Q: The target is a bacterial copper chaperone: MEKITLNVEKMFCEECSLALRRFIGHMDGVESIDVEEGKVAVAFDGAKITEEELFRITKDSIEKLGYKIEK

The starting nanobody, numbered sequentially along its chain, is: QLQLQESGPGLVKPSETLSLTCTVSGGSIIDDLYFLGWIRQPPGKGLEWIGHIFVFGGPTYNPSLENRVTISVDTSKNQFSLKLSSVTAADTAVYYCARLSIGGPHSFTIDVRGQGTLVTVSS

In silico complex, binder last:
């Protein structure tokens, strides 16, 4: 079980948080997702999805919601 | 490139249900994070957000309309729909389907919009 974490500059609105949790959470290979104060953590099965692909999709999704990833 | 096209009757009688379908092409509505919505513009007035839906969640409606509105998705047809019940002349407007980007806590923008379809409520 592998994990990625992305930090986000601002807190998600409730609708945004739900959308992100459900979109990422339904993906094949994703075991769980936690969306908390300025942070998104995703646990995944590296045999089903690569860390690189998951990071890209998660980052793109956060940005489509109008949020910026912290470095 | 994602394209949206409204379809449905242009004339609806008072008290009946307005029903529109948006067909999405150029991309699958389940392959990305999309908020899919309906917006209308009554004659001589500004745009009014009706509601939107997230494919893997539920709909969110304008509180002024929420008791009359249903937005649903048909993923197998790559379509989403609007039903507005108990219509009156006040519901006459150009109706647009759209993809919405929610830009932070209290804002959203129209990313992609259909051509719009006029729906007239008249006897």
């Amino acid at each position: 079980m592998e994990k990625i974490t992305l930090n986000v500059e601002k807190m998600f609105c409730e609708e945004c948080s739900l959308a992100l949790r459900r979109f990422i959470g339904h993906m094949d290979g994703v075991e769980s997702i936690d969306v908390e104060e300025g942070k998104v953590a995703v646990a995944f099965d590296g045999a089903k999805i690569t860390e690189e692909e998951l990071f890209r999709i998660t980052k793109d999704s956060i940005e489509k919601l109008g949020y910026k990833i912290e470095k | 490139q994602l394209q949206l096209q409204e379809s449905g009757p242009g004339l609806v009688k008072p008290s009946e249900t307005l029903s529109l379908t948006c067909t999405v092409s150029g991309g699958s509505i389940i392959d990305d994070l999309y908020f899919l919505g309906w917006i209308r513009q009554p004659p001589g007035k500004g745009l009014e957000w009706i509601g939107h839906i997230f494919v893997f969640g539920g709909p969110t409606y304008n509180p002024s309309l929420e008791n009359r509105v249903t937005i649903s998705v048909d993923t197998s047809k790559n379509q989403f729909s609007l039903k507005l019940s108990s219509v009156t002349a006040a519901d006459t407007a150009v109706y647009y389907c759209a993809r919405l980007s929610i830009g932070g806590p209290h804002s959203f923008t129209i990313d992609v919009r259909g051509q719009g379809t006029l729906v007239t409520v008249s006897s």

A: All structures and binding changes here are computed predictions, not measurements.

Q: For round one, describe the change in predicted affinity from the binder mutations p.Asp32Leu and p.Phe56Met.

A: Predicted affinity falls, so the starting design remains the current lead. Binder Asp32 forms a salt bridge with target Lys64, and binder Phe56 rests against target Phe23. The variant has no reliable pose, but losing the charge, the ring or both may explain the drop.

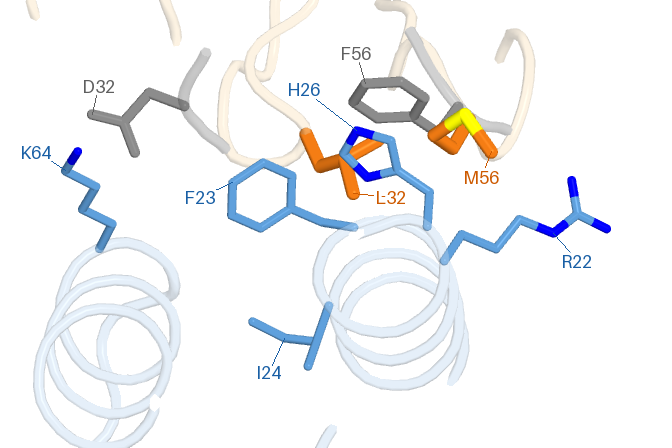
p.Asp32Leu and p.Phe56Met are overlaid on the earlier pose, old side chains gray and new ones orange, with target residues including Arg22, Phe23 and Lys64 in blue. Dashes in these pictures mark polar contacts in a single prediction; the description keeps to bonds found in a majority of the models.

Q: What is the expected affinity change for p.Phe56Thr with p.Gly104Trp?

A: A decrease. Threonine removes the ring beside target Phe23, while tryptophan may crowd the spot where binder Gly104 and target Leu65 share a backbone hydrogen bond. The new contacts are uncertain.

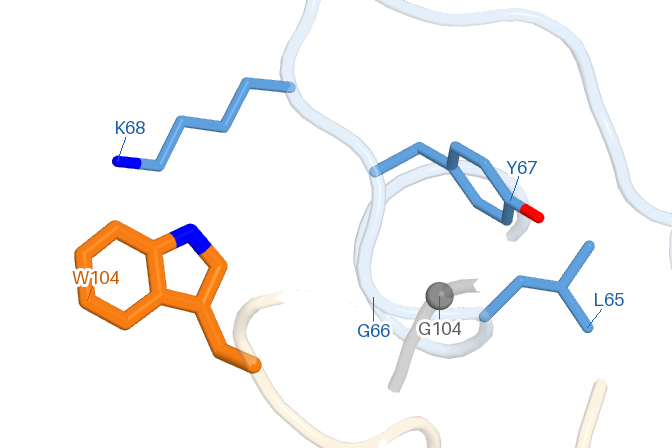
p.Gly104Trp is overlaid on the earlier pose near target Leu65, Gly66 and Tyr67.

Q: Explain what p.Ile30Arg and p.Gly103His do to binding.

A: They greatly enhance predicted binding, and both enter the current lead. Binder position 30 grazes target Phe23 before and after, while position 103 shifts from brushing target Leu65 and Gly66 to brushing Cys13. Binder Phe35 gains packing against target Cys16, and binder Ser101 loses its hydrogen bond to target Lys64. These small shifts don't explain so large a gain.

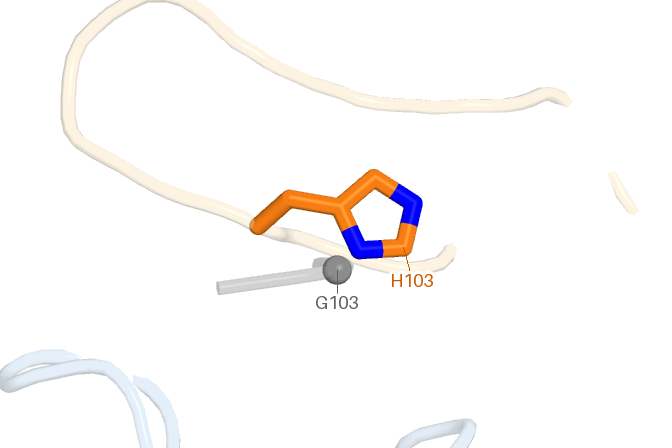
p.Gly103His is shown with the old binder overlaid on the new pose.

Q: How would binding shift if the current lead took on p.Phe54Trp and p.Gly104Ile?

A: It is predicted to weaken sharply, with no dependable pose. Binder Phe54 lies against target Ala19 and Phe23, and binder Gly104 now skims target Cys13. Either site may lack room for more bulk.

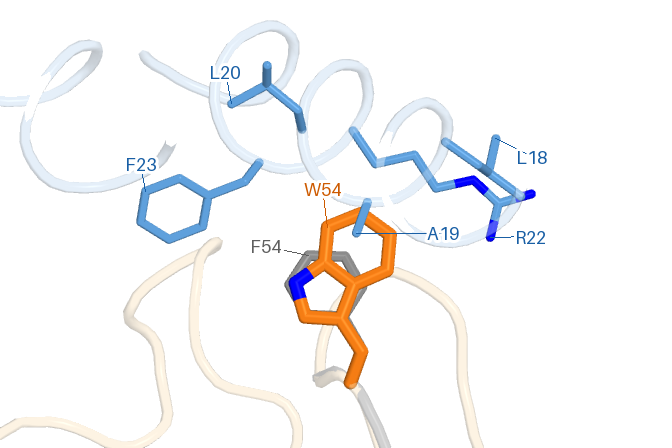
p.Phe54Trp is overlaid on the earlier pose near target Ala19, Arg22 and Phe23.

Q: Would p.Leu33Thr with p.Gly57Glu make a stronger or weaker candidate?

A: Much weaker, the prediction suggests. Binder Leu33, in CDR1, nestles among the target's helical residues Ala19, Leu20, Phe23, Ser61 and Leu65. Small, polar threonine probably fills this oily patch poorly. Binder Gly57 lies near target Arg22, but the pose is too uncertain to show whether glutamate pairs with it.

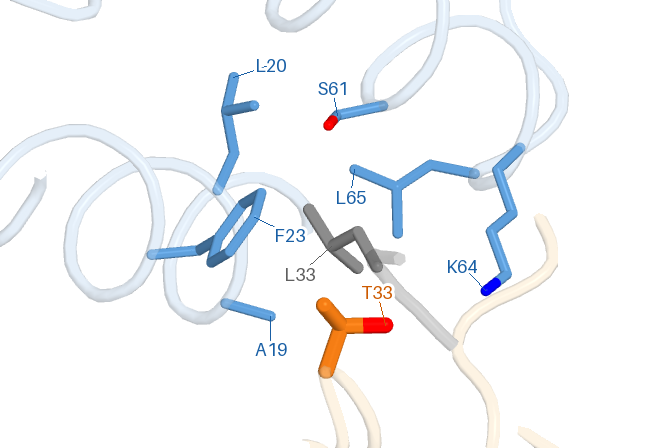
p.Leu33Thr is shown among target Ala19, Leu20, Phe23 and Leu65.

Q: In round six, how does predicted affinity change with p.Arg30Ser and p.Tyr34Phe?

A: It falls steeply. Serine grazes target Phe23 just as arginine does, but binder position 34 goes from packing against target Lys64 to hardly reaching it. The tyrosine hydroxyl may help seat the ring, though losing arginine could also matter.

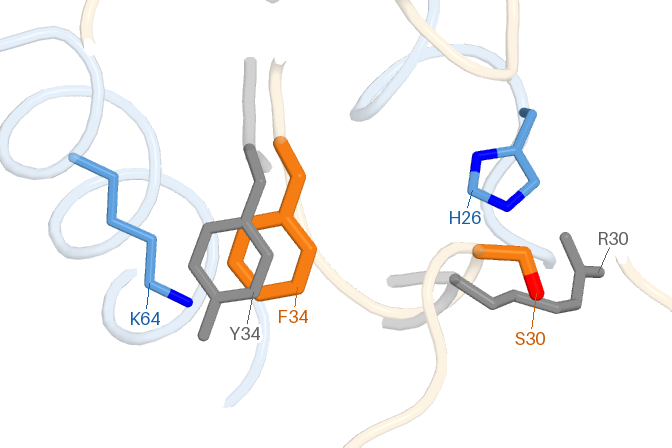
p.Arg30Ser and p.Tyr34Phe are shown with target His26 and Lys64.

Q: What change is expected from p.Arg30Ser and p.Tyr34Phe together with p.Ile102Leu?

A: A large decrease against the current lead. Binder Leu102 packs against target Glu15, which isoleucine only brushes, and binder Thr60 gains a hydrogen bond there. However, binder positions 30 and 34 lose steady contact, and binder Phe35 no longer packs against target Cys16. Leucine doesn't rescue the pair.

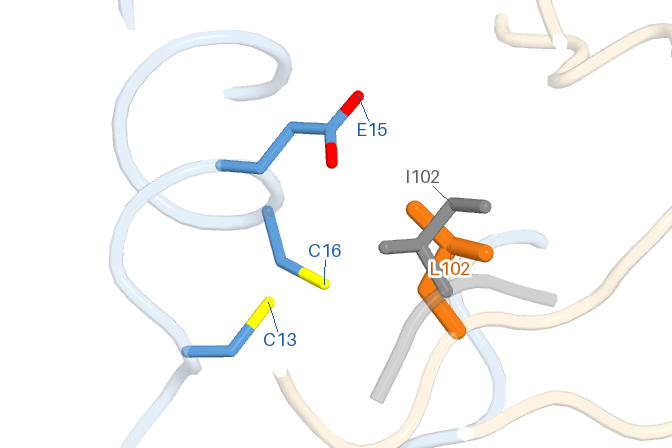
p.Ile102Leu is shown with target Cys13, Glu15 and Cys16.

Q: Explain what p.Asp32Met, p.Gly57Trp and p.Ile102Leu do to binding.

A: They severely impair modelled binding and leave the pose unresolved. Methionine cannot keep the salt bridge to target Lys64, and tryptophan may crowd target Arg22. The effect of changing binder Ile102, lightly touching the target around Glu15, cannot be separated out.

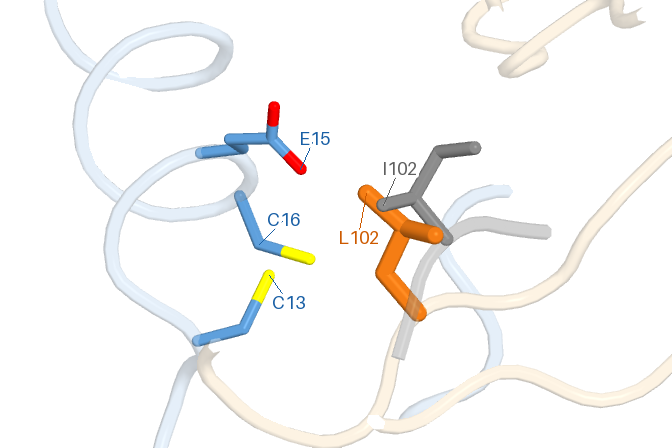
p.Ile102Leu appears beside target Cys13, Glu15 and Cys16.

Q: How would binding shift with p.Asp32Ile, p.Phe54Ile and p.Phe56Leu?

A: It is expected to weaken greatly. The charge facing target Lys64 goes, along with two CDR2 rings that together cover target Ala19, Phe23 and His26. No trustworthy pose emerges, but branched side chains may cover that helix less well.

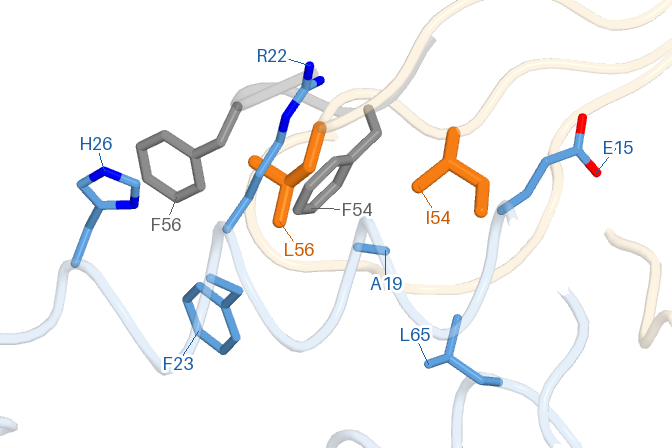
p.Phe54Ile and p.Phe56Leu are shown with target Ala19, Arg22, Phe23 and His26.

Q: Would p.Leu33Ile, p.Phe56Tyr and p.Ser101Glu make a stronger or weaker candidate?

A: Stronger, by the prediction, and all three join the current lead. Binder Ile33 keeps leucine's contacts and adds target Lys64. Binder Tyr56 retains the ring packing and the backbone hydrogen bond to target Arg22, and adds a hydrogen bond to target His26. Binder Glu101 settles against target Gly66, which serine only grazes, and binder Arg99 gains packing against target Lys64. Any of these could contribute.

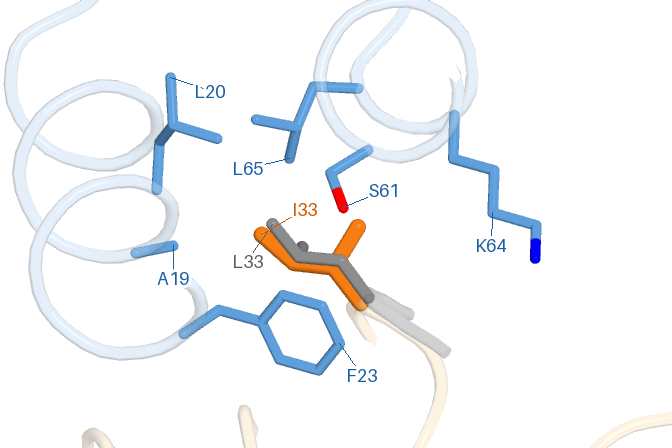
p.Leu33Ile is shown among target Ala19, Leu20, Phe23, Lys64 and Leu65.

Q: For round eleven, describe the predicted affinity change from p.His52Lys and p.Tyr56Asn.

A: Predicted affinity drops sharply, and the binder cannot be placed reliably. Binder His52 packs against and hydrogen-bonds to target Glu15, a fit that flexible lysine may miss despite its favorable charge. Asparagine gives up the ring against target Phe23 and His26.

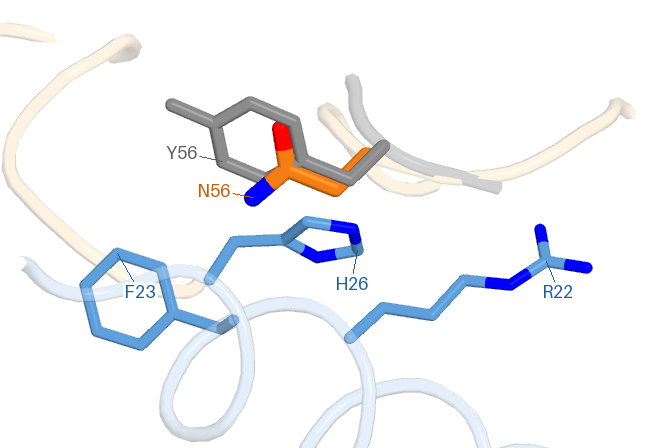
p.Tyr56Asn is shown with target Arg22, Phe23 and His26.

Q: What is the expected affinity change for p.Ile33Phe with p.Gly57Leu?

A: A large decrease. Phenylalanine touches the same residues as isoleucine, and leucine adds packing against target Leu18, Ala19 and Arg22. Yet target Lys64 loses its salt bridge with binder Asp32 and its packing with binder Tyr34. The extra bulk may displace CDR1.

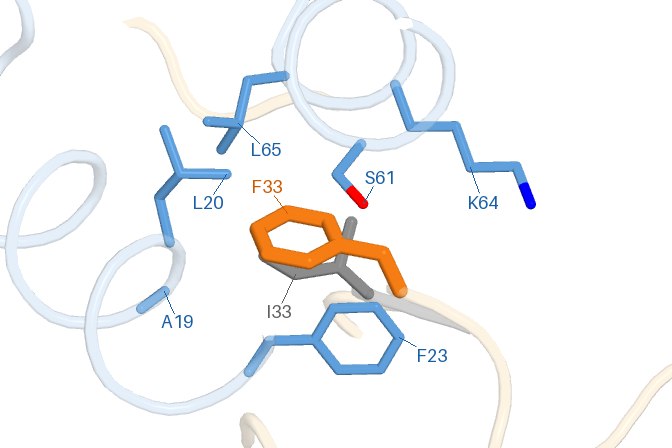
p.Ile33Phe is shown among target Ala19, Leu20, Phe23, Lys64 and Leu65.

Q: Explain what p.Arg99Asp and p.His103Met do to binding.

A: They strongly impair predicted binding. Binder Arg99, in CDR3, lies along target Lys64 and hydrogen-bonds to its backbone, which short, acidic aspartate is unlikely to reproduce. Binder His103 only skims target Cys13, but its loss may count too. The variant's contacts are unclear.

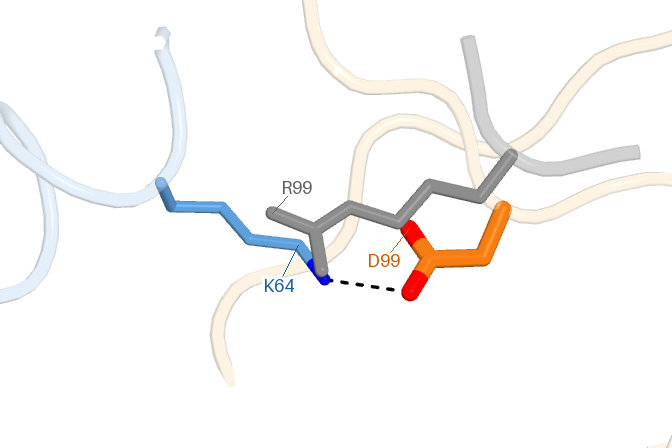
p.Arg99Asp is shown with target Lys64.

Q: How would binding shift with p.Phe54Trp and p.Glu101Leu?

A: Computed binding weakens greatly, without a settled pose. Tryptophan may fit poorly against target Ala19 and Phe23, and leucine may disturb the contact with target Gly66. Both rounds with binder Trp54 fare badly, though neither isolates it.

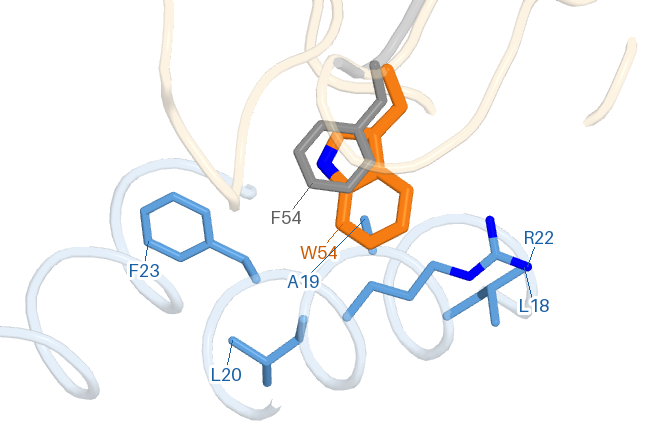
p.Phe54Trp is laid onto the earlier pose beside target Ala19, Arg22 and Phe23.

Q: Would p.Tyr34Glu, p.Phe35Asn and p.Gly104Ala make a stronger or weaker candidate?

A: Far weaker in the prediction, with no clear binding geometry. Binder Phe35 spans target Glu15, Cys16, Ala19 and Leu65, and binder Tyr34 leans on target Lys64. Smaller polar replacements probably forfeit that packing, while alanine may restrict the loop near target Cys13.

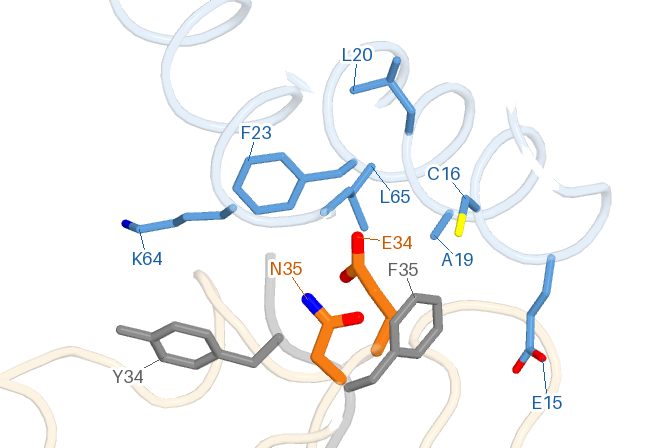
p.Tyr34Glu and p.Phe35Asn are overlaid on the earlier pose near target Glu15, Cys16, Ala19, Lys64 and Leu65.

Q: Describe the predicted affinity change from p.Ile33Gln, p.Tyr34Glu and p.Tyr56Gln.

A: Predicted affinity falls a long way. The original side chains supply hydrophobic packing around target Phe23, Lys64 and Leu65, and these polar replacements are probably costly to bury. Where they would sit is uncertain.

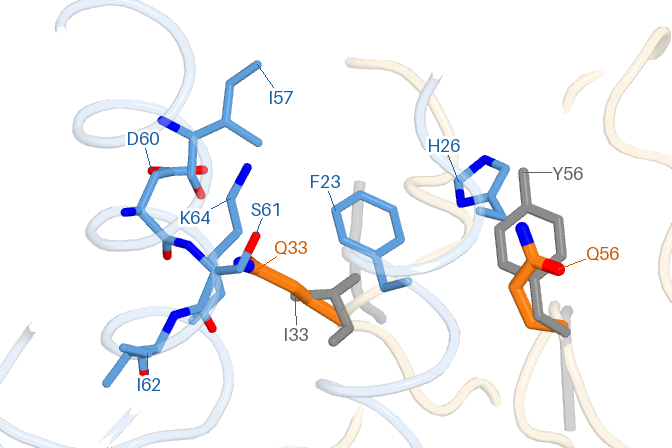
p.Ile33Gln and p.Tyr56Gln are overlaid on the earlier pose near target Phe23, His26, Ser61 and Lys64.

Q: What change is expected from p.Asp32Tyr, p.Arg99Asp and p.His103Asn?

A: A large decrease. Binder Tyr32 trades the salt bridge for packing against target Asp60 and Lys64 and a hydrogen bond to the Asp60 backbone. Binder Asp99 and Asp111 now form salt bridges with target Lys64, and binder position 103 still grazes target Cys13. Binder Ile33 and Phe35 each lose some packing, so the new bonds apparently cannot replace the original arrangement.

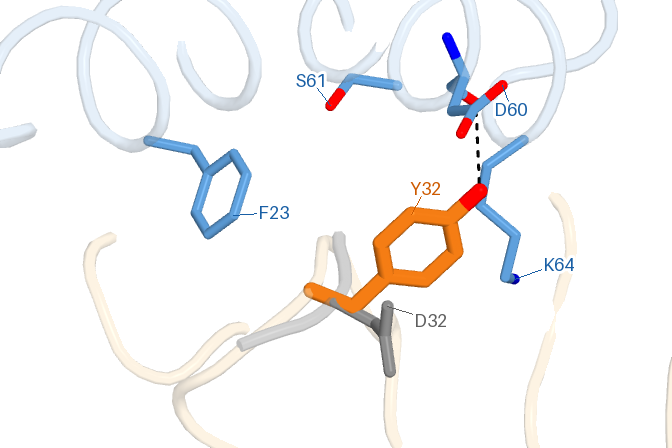
p.Asp32Tyr is shown with target Phe23, Asp60, Ser61 and Lys64.

Q: Which design ranks best overall?

A: The round ten design, predicted to bind far better than the start. It carries p.Ile30Arg, p.Leu33Ile, p.Phe56Tyr, p.Ser101Glu and p.Gly103His: QLQLQESGPGLVKPSETLSLTCTVSGGSIRDDIYFLGWIRQPPGKGLEWIGHIFVYGGPTYNPSLENRVTISVDTSKNQFSLKLSSVTAADTAVYYCARLEIHGPHSFTIDVRGQGTLVTVSS

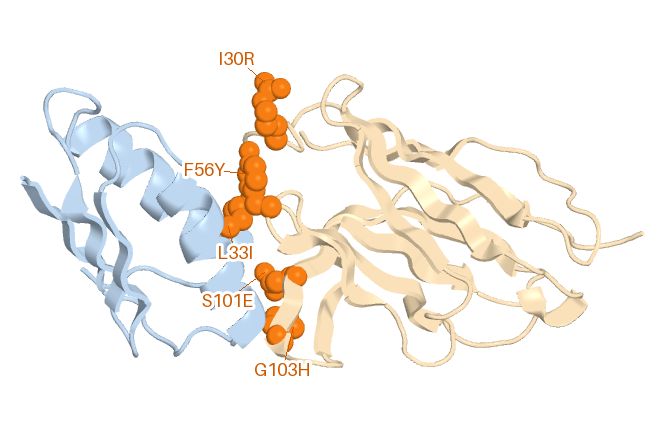
The whole complex shows the target in pale blue and the binder in pale orange, with side chains that differ from the start as orange spheres.

Q: What does this target want from a binder?

A: The predictions favor close hydrophobic cover of the target's helices around Ala19, Phe23 and Leu65, from aliphatic Ile33 and aromatic Phe35, Phe54 and Tyr56 on the binder. They also favor hydrogen bonds from binder His52 to target Glu15 and from binder Tyr56 to target His26. Target Lys64 is best held by the binder's acidic Asp32, aromatic Tyr34 and long, basic Arg99. Binder Arg30 and His103 are favored as a pair despite little contact.

Because every round combines mutations, advice on single positions is inference. The predictions argue against polar replacements for the binder's packing residues, removing its charges at 32 or 99, and adding bulk at 33, 54, 57 or 104.